The target was a deoxyuridine 5'-triphosphate nucleotidohydrolase (dUTPase) from Actinomycetota: MKVEIQLAEGVPLPTRAIDGDAGFDLRSNVSVELAPCSRTLISTGIRLSMPQGLCALVLPRSGLALKHGITLMNSPGLIDSGYRGEIKVILYNSDTQNHFLISEGDRVAQILFLSYPDIEFVTSEYLTSSERGTGGFGHSGL

The starting design was an 83-residue minibinder: GRLSRLFTAEEIERLEAAKREFVREQSRRGRLVTYSEFFRTRPDVVQGYLEKFEAALRRELPGAEVRTKSAFFRFLRAARAAQ

Co-folded model of the target and the binder:
């Protein structure tokens, strides 16, 4: 599947850290020192054109979370197929004492692409039963 | 290529250390910054690096029209990515 991408000047194409990984690295396009217990909005320099039926999730990097307490305030960040704006990352420093230096080019998040079905909700008085459906679900509507 | 060996690790670290100090100073003011802003603000630190890089670009890519600052930003980002 192909996704069109626009890259700001000097921004490389996103890569997987290891071939076969689901996530692509997102890199910061700015530098900042993030104070303890603070958040900031990080530009990535990336815009996407995703087809209908494809969305993306912006996720924290586990190494940053474990080693430095750096996560995303809104994890996961949902990117709808119609979004054409710059992908931005809301980084949060959960460390109560230590600043964290973000440098232009650092990997600050990852992005995961997902197919999603076209869902139509249909109201029903009863729901169909399932093996797991204990405690009140009947046939077709409970 | 030959551009990847233009600067020693020590030369790159000196430039990056100066950038880190600049970033820390600007962050105390609530600002996010770029290499471009660092280069514009601290020509005293960066000019020698840019001149050396531009001379190397002209040797490796004679006659090509290359935006030196943009190419140097990509070079520095690649050097950091190798860490």
């Amino acid at each position: 599947m192909k996704v069109e991408i626009q890259l700001a000047e000097g921004v490389p194409l996103p890569t997987r850290a290891i071939d076969g990984d689901a996530g692509f690295d997102l890199r910061s396009n700015v530098s900042v020192e993030l104070a303890p217990c603070s958040r900031t909005l990080i530009s990535t320099g990336i815009r996407l054109s995703m087809p209908q039926g494809l969305c993306a999730l912006v996720l924290p990097r586990s190494g940053l979370a474990l080693k430095h307490g750096i996560t995303l305030m809104n994890s996961p960040g949902l990117i709808d197929s119609g979004y054409r704006g710059e992908i931005k990352v809301i980084l949060y420093n959960s460390d109560t004492q230590n600043h964290f230096l973000i440098s232009e080019g650092d990997r600050v998040a990852q992005i995961l692409f997902l197919s999603y079905p076209d869902i139509e909700f249909v109201t029903s008085e009863y729901l169909t039963s399932s093996e797991r459906g204990t405690g009140g679900f009947g046939h077709s509507g409970l | 290529g030959r551009l990847s060996r233009l600067f020693t690790a020590e030369e790159i670290e000196r430039l990056e250390a100066a950038k880190r100090e600049f970033v820390r100073e600007q962050s105390r003011r609530g600002r996010l910054v770029t290499y471009s802003e660092f280069f514009r603000t601290r020509p005293d630190v960066v000019q020698g690096y840019l001149e050396k890089f531009e001379a190397a670009l002209r040797r490796e890519l004679p006659g090509a029209e290359v935006r030196t600052k943009s190419a140097f930003f990509r070079f520095l980002r690649a050097a950091r990515a190798a860490q």

The site ran across several strands and loops. Binder helix 1 and the following loop lay against target V30 to E33 and L101, helix 2 met target E104, and helix 4 reached target E9 to V11, S28, N29, G105 and D106. Every structure and binding outcome here was predicted by computation, and none was measured. Each trial made substitutions in the template, meaning the best design so far, and was compared with it.

The first trial was R74E, in helix 4, where the arginine rested on target G10. Computed binding stayed about level, and the template was kept. The glutamate only grazed G10, suggesting that this contact contributed little.

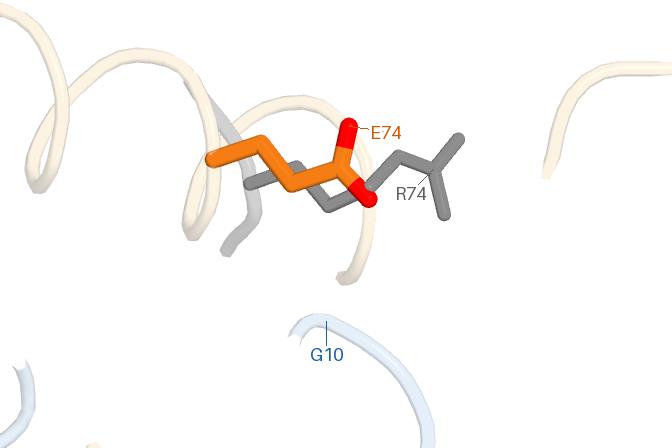
R74E near target G10, with the old side chain in gray, the new one in orange and target residues in blue. Throughout, dashed lines are the polar contacts of just the one model drawn; the discussion ignores those that don't recur across predictions.

V23R replaced a helix 1 valine nestled against target S31, V32 and L101. Computed binding fell sharply, and the binder could not be placed with confidence. A long, charged side chain was probably a poor fit for this compact, largely nonpolar patch.

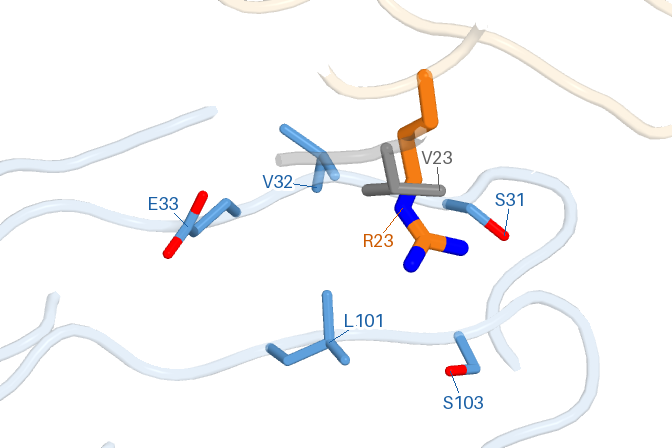
V23R with target S31, V32, E33, L101 and S103.

Next came L32Y, at a loop leucine lying on target V30 and V32. There was no real change in computed binding. The tyrosine kept that packing and hydrogen-bonded to target T40 and the L41 backbone, while other contacts shifted, but it was not carried forward.

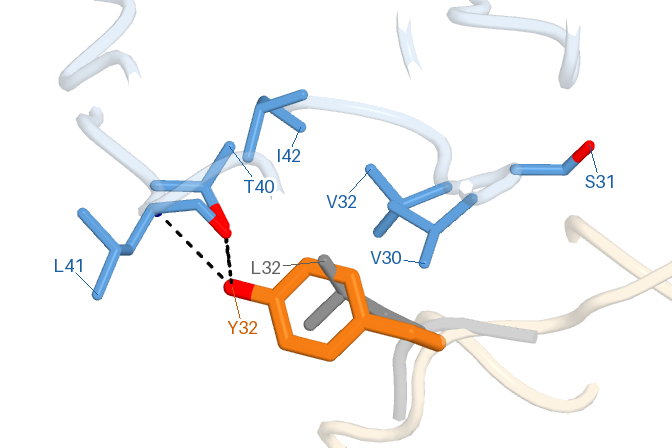
L32Y with target V30 to V32 and T40 to I42.

V23L+S27G changed both the valine on target S31, V32 and L101 and a helix 1 serine hydrogen-bonded to the target E33 backbone. Computed binding went far down, with no reliable placement. Leucine may have crowded the patch, while glycine removed the hydroxyl and could have loosened the helix. Their effects could not be separated.

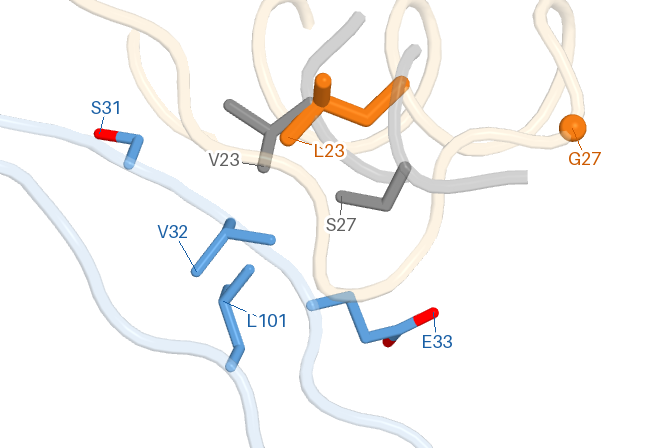
V23L+S27G laid onto the earlier design's pose, with target S31, V32, E33 and L101.

In R31Y+R80E, the first arginine, in the loop, only brushed target V32, and the second, in helix 4, formed a salt bridge with target D106. The result was a large drop in computed binding and an uncertain binding position. Repulsion between the new glutamate and D106 was plausible, though the tyrosine could also have been responsible.

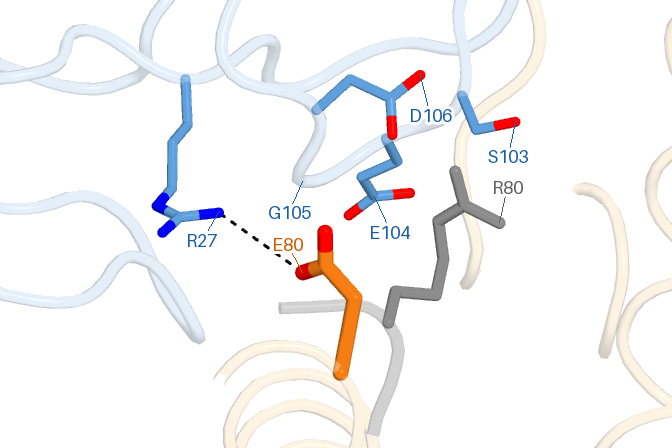
R80E with target R27 and S103 to D106.

V33A+R77H altered a loop valine that paired backbone to backbone with target S31, and a helix 4 arginine that hydrogen-bonded to target N29 and the G10 and S28 backbones. Computed binding went down, and no dependable complex emerged. Histidine probably lacked the reach for that network, although alanine also offered less packing against S31.

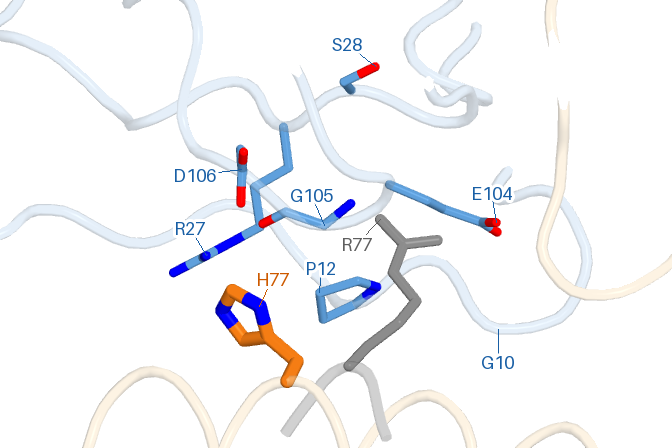
R77H with target G10, P12, R27, S28 and E104 to D106.

L32Q returned to the leucine on target V30 and V32. Computed binding went up, and this design became the template. The glutamine preserved the packing while its amide reached target T40 and the L41 backbone, a sensible match for a nonpolar surface with a polar edge. Tyrosine had found the same partners without a gain, so these contacts alone did not explain the difference.

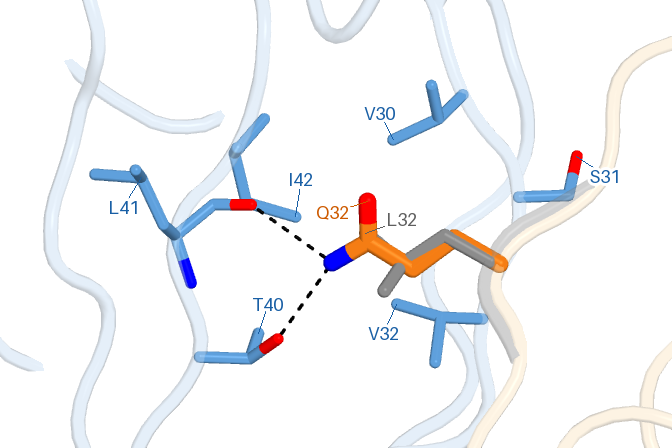
L32Q with target V30 to V32 and T40 to I42.

S70R lengthened a helix 4 serine that hydrogen-bonded to target E9. Computed binding held steady, and the serine stayed. The arginine formed a salt bridge with E9, but binder R77 lost its hydrogen bond to target N29, perhaps an even trade.

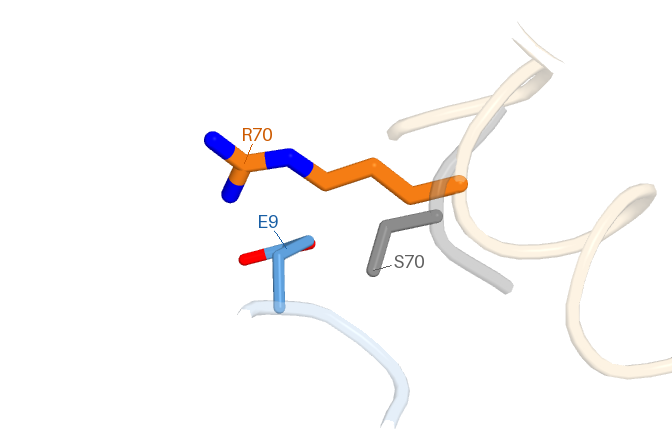
S70R beside target E9.

Y35F+S70A removed the hydroxyls from a helix 2 tyrosine lying against target E104 and from the serine bonded to target E9. The pair left computed binding essentially unchanged and was set aside. Phenylalanine kept both the packing and the hydrogen bond from its own backbone to E104, while alanine had no lasting contact. Neither hydroxyl seemed essential in this template.

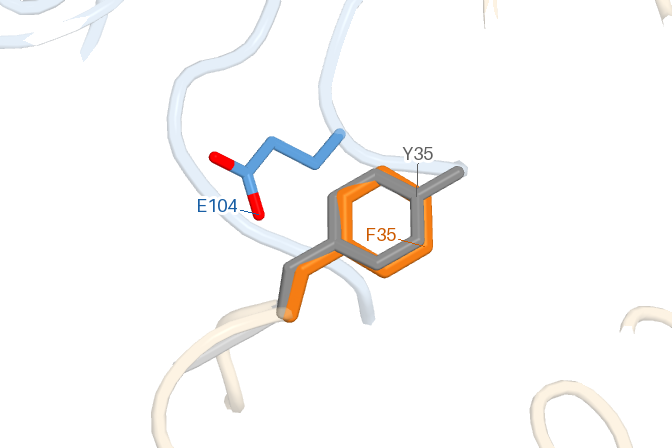
Y35F beside target E104.

V33P+R77N changed the valine paired with target S31 and the arginine that, in this template, engaged target G10, N29, E104 and G105. Computed binding plunged, and the binder's position became unreliable. Proline has no backbone NH to donate, and asparagine is too short and uncharged to copy arginine, so either could have undone the interface.

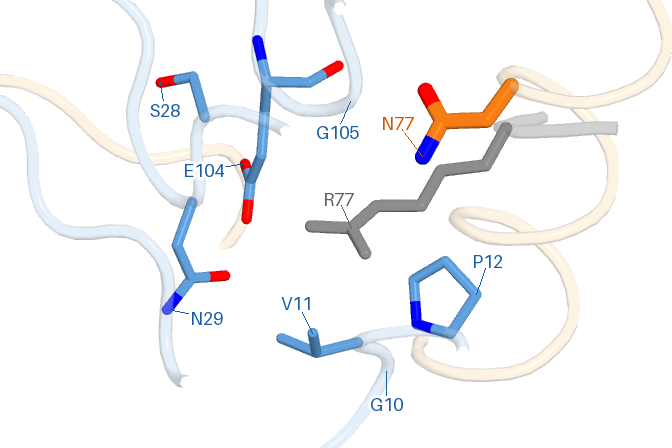
R77N with target G10 to P12, S28, N29, E104 and G105.

S27A+R74N replaced the serine bonded to the target E33 backbone and an arginine that now only skimmed target G10. Down went computed binding. Alanine still touched E33 but could not make the hydrogen bond, and asparagine remained at the fringe of G10. The missing hydroxyl was the likelier cause, though it was not tested alone.

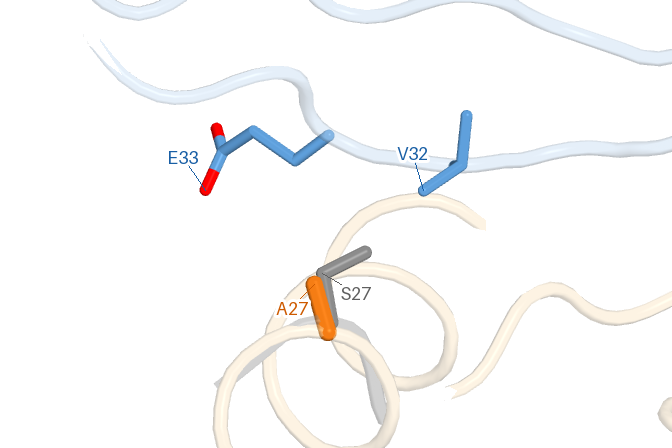
S27A with target V32 and E33.

K19H+R67V changed a helix 1 lysine hydrogen-bonded to target S31 and a loop arginine that by then had no persistent target contact. Computed binding rose, and both substitutions entered the template. The histidine lightly touched target S31 and S103, and the valine made no lasting contact. Elsewhere, binder Y35 gained a hydrogen bond to the target E104 backbone, while binder S70 and R77 lost theirs to target E9 and N29. These shifts gave no clear explanation, and neither substitution could be credited alone.

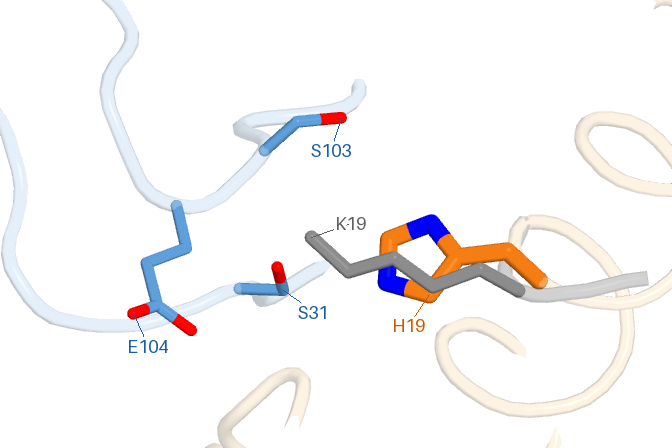
K19H with target S31, S103 and E104.

S27D+R74E put acids in place of the serine bonded to target E33 and the arginine now bonded to the target G10 backbone. Computed binding dropped steeply. The aspartate sat close to the like charge of E33, the glutamate lost touch with the target, and binder Y35 lost its new hydrogen bond. Since R74E had been neutral in an earlier template, repulsion at binder position 27 was the main suspect.

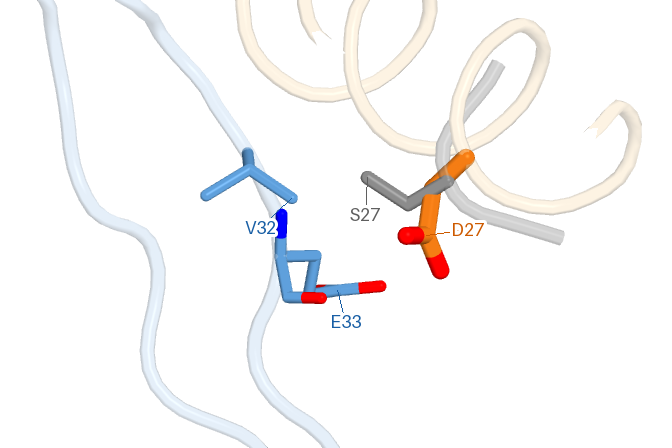
S27D with target V32 and E33.

S70R was tried again, with the serine now just grazing target G10 and E104. This time computed binding went up, and the arginine joined the template. It hydrogen-bonded to target N29 and lay against E104, where earlier it had paired with E9. The intervening K19H+R67V may have let it settle into a more useful position, a reminder that a substitution's value depends on its surroundings.

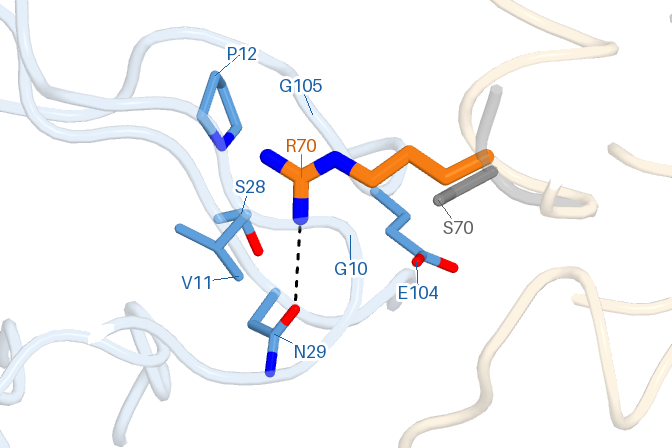
S70R with target G10 to P12, S28, N29, E104 and G105.

E54R reversed a charge in helix 3, at a residue with no stable target contact. Computed binding hardly moved, and the template stood. The arginine made no lasting contact either, so the position was probably too remote to matter.

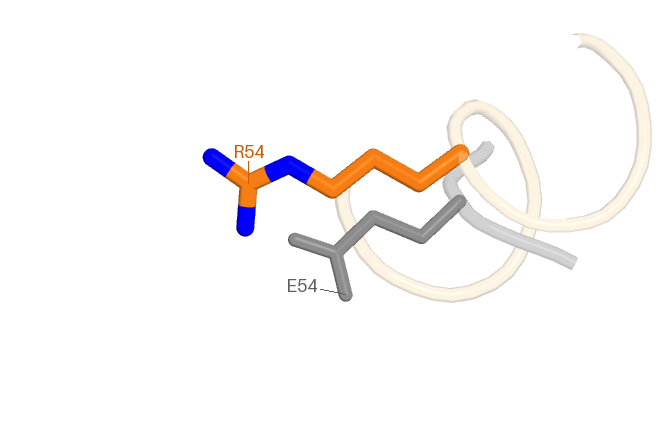
E54R, with no target residue close enough to be drawn.

S27T added a methyl group to the serine bonded to the target E33 backbone. With computed binding about the same, it was not adopted. Threonine kept the hydrogen bond and also leaned on target V32, consistent with a small hydroxyl-bearing side chain being enough here.

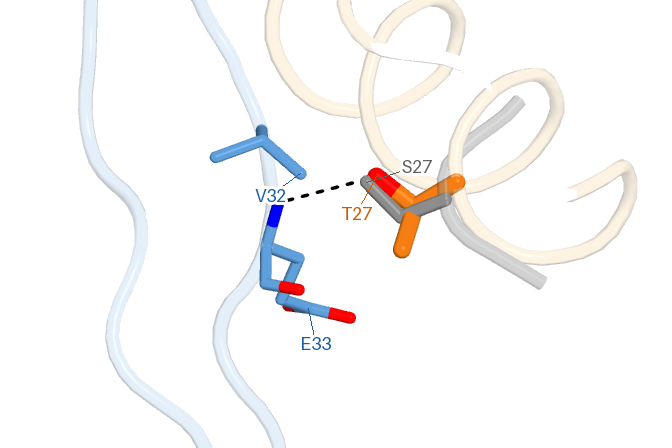
S27T with target V32 and E33.

S27T+S36R combined that substitution with one at a helix 2 serine that had no regular target contact. Computed binding declined. Threonine behaved as before, and the new arginine formed a salt bridge with target E9. Binder R77 and R80 gained salt bridges too, but binder R70 lost its hold on target N29 and E104. As S27T alone had been neutral, S36R was the likely cause, perhaps by displacing R70.

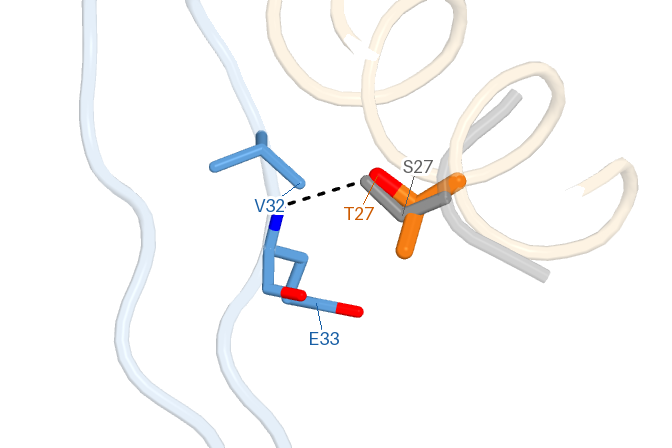
S27T, from the S27T+S36R trial, with target V32 and E33.

V33L enlarged the loop valine whose backbone paired with target S31. Computed binding went down, so the valine remained. Leucine kept the backbone hydrogen bond, and the contacts did not explain the loss. Possibly valine, branched close to the backbone, better supported an extended loop shape.

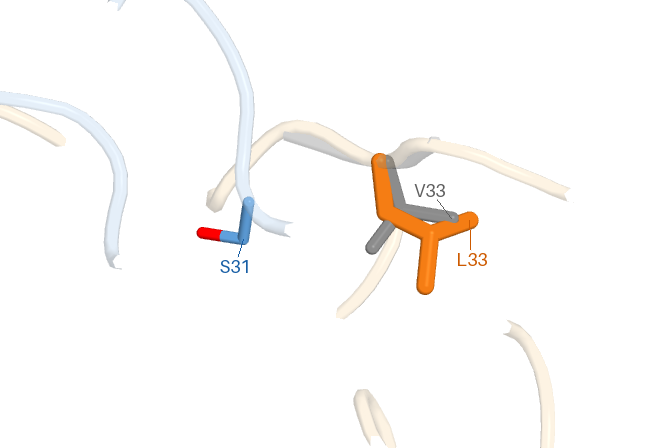
V33L beside target S31.

The best design carried K19H+L32Q+R67V+S70R. Its computed binding was far above the starting design's, and its interface was confidently predicted.

Its sequence was: GRLSRLFTAEEIERLEAAHREFVREQSRRGRQVTYSEFFRTRPDVVQGYLEKFEAALRRELPGAEVVTKRAFFRFLRAARAAQ

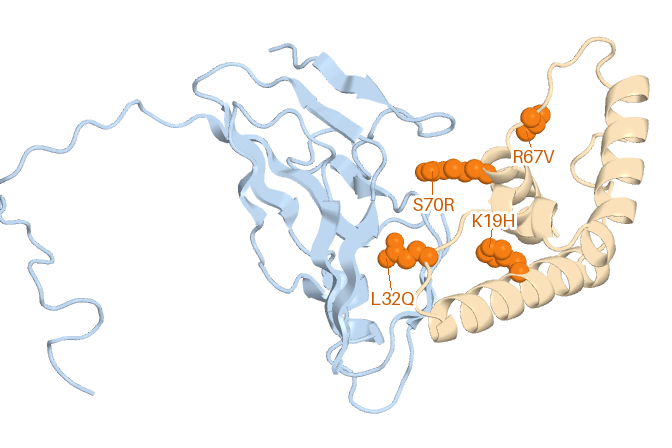
The final complex, with the target in pale blue, the binder in pale orange and side chains that differ from the start as orange spheres.

For this target, the predictions favored a binder that gripped the stretch from target V30 to E33. That meant a compact nonpolar valine at binder position 23, against target S31, V32 and L101, and serine or threonine at 27 to bond with the target E33 backbone. Glutamine at binder 32 combined packing with hydrogen bonds to target T40 and L41, and valine at 33 paired with the target S31 backbone. Binder R20 on target L101 and R24 on target E33 flanked this grip, though neither was varied.

Around target N29 and the acidic loop from E104 to D106, the predictions favored an aromatic ring at binder 35 and long, positive side chains at 70 and 77. Arginine at 70 helped only in the later template, where it reached N29, and the preference at 77 rested on paired substitutions.

The predictions argued against arginine at binder 23, leucine at 33 and probably arginine at 36. With less certainty, because they came in pairs, they also disfavored leucine at 23, alanine or proline at 33, losing the hydroxyl at 27, and acids facing target E33 or D106. New salt bridges to target E9 brought no gain in computed binding.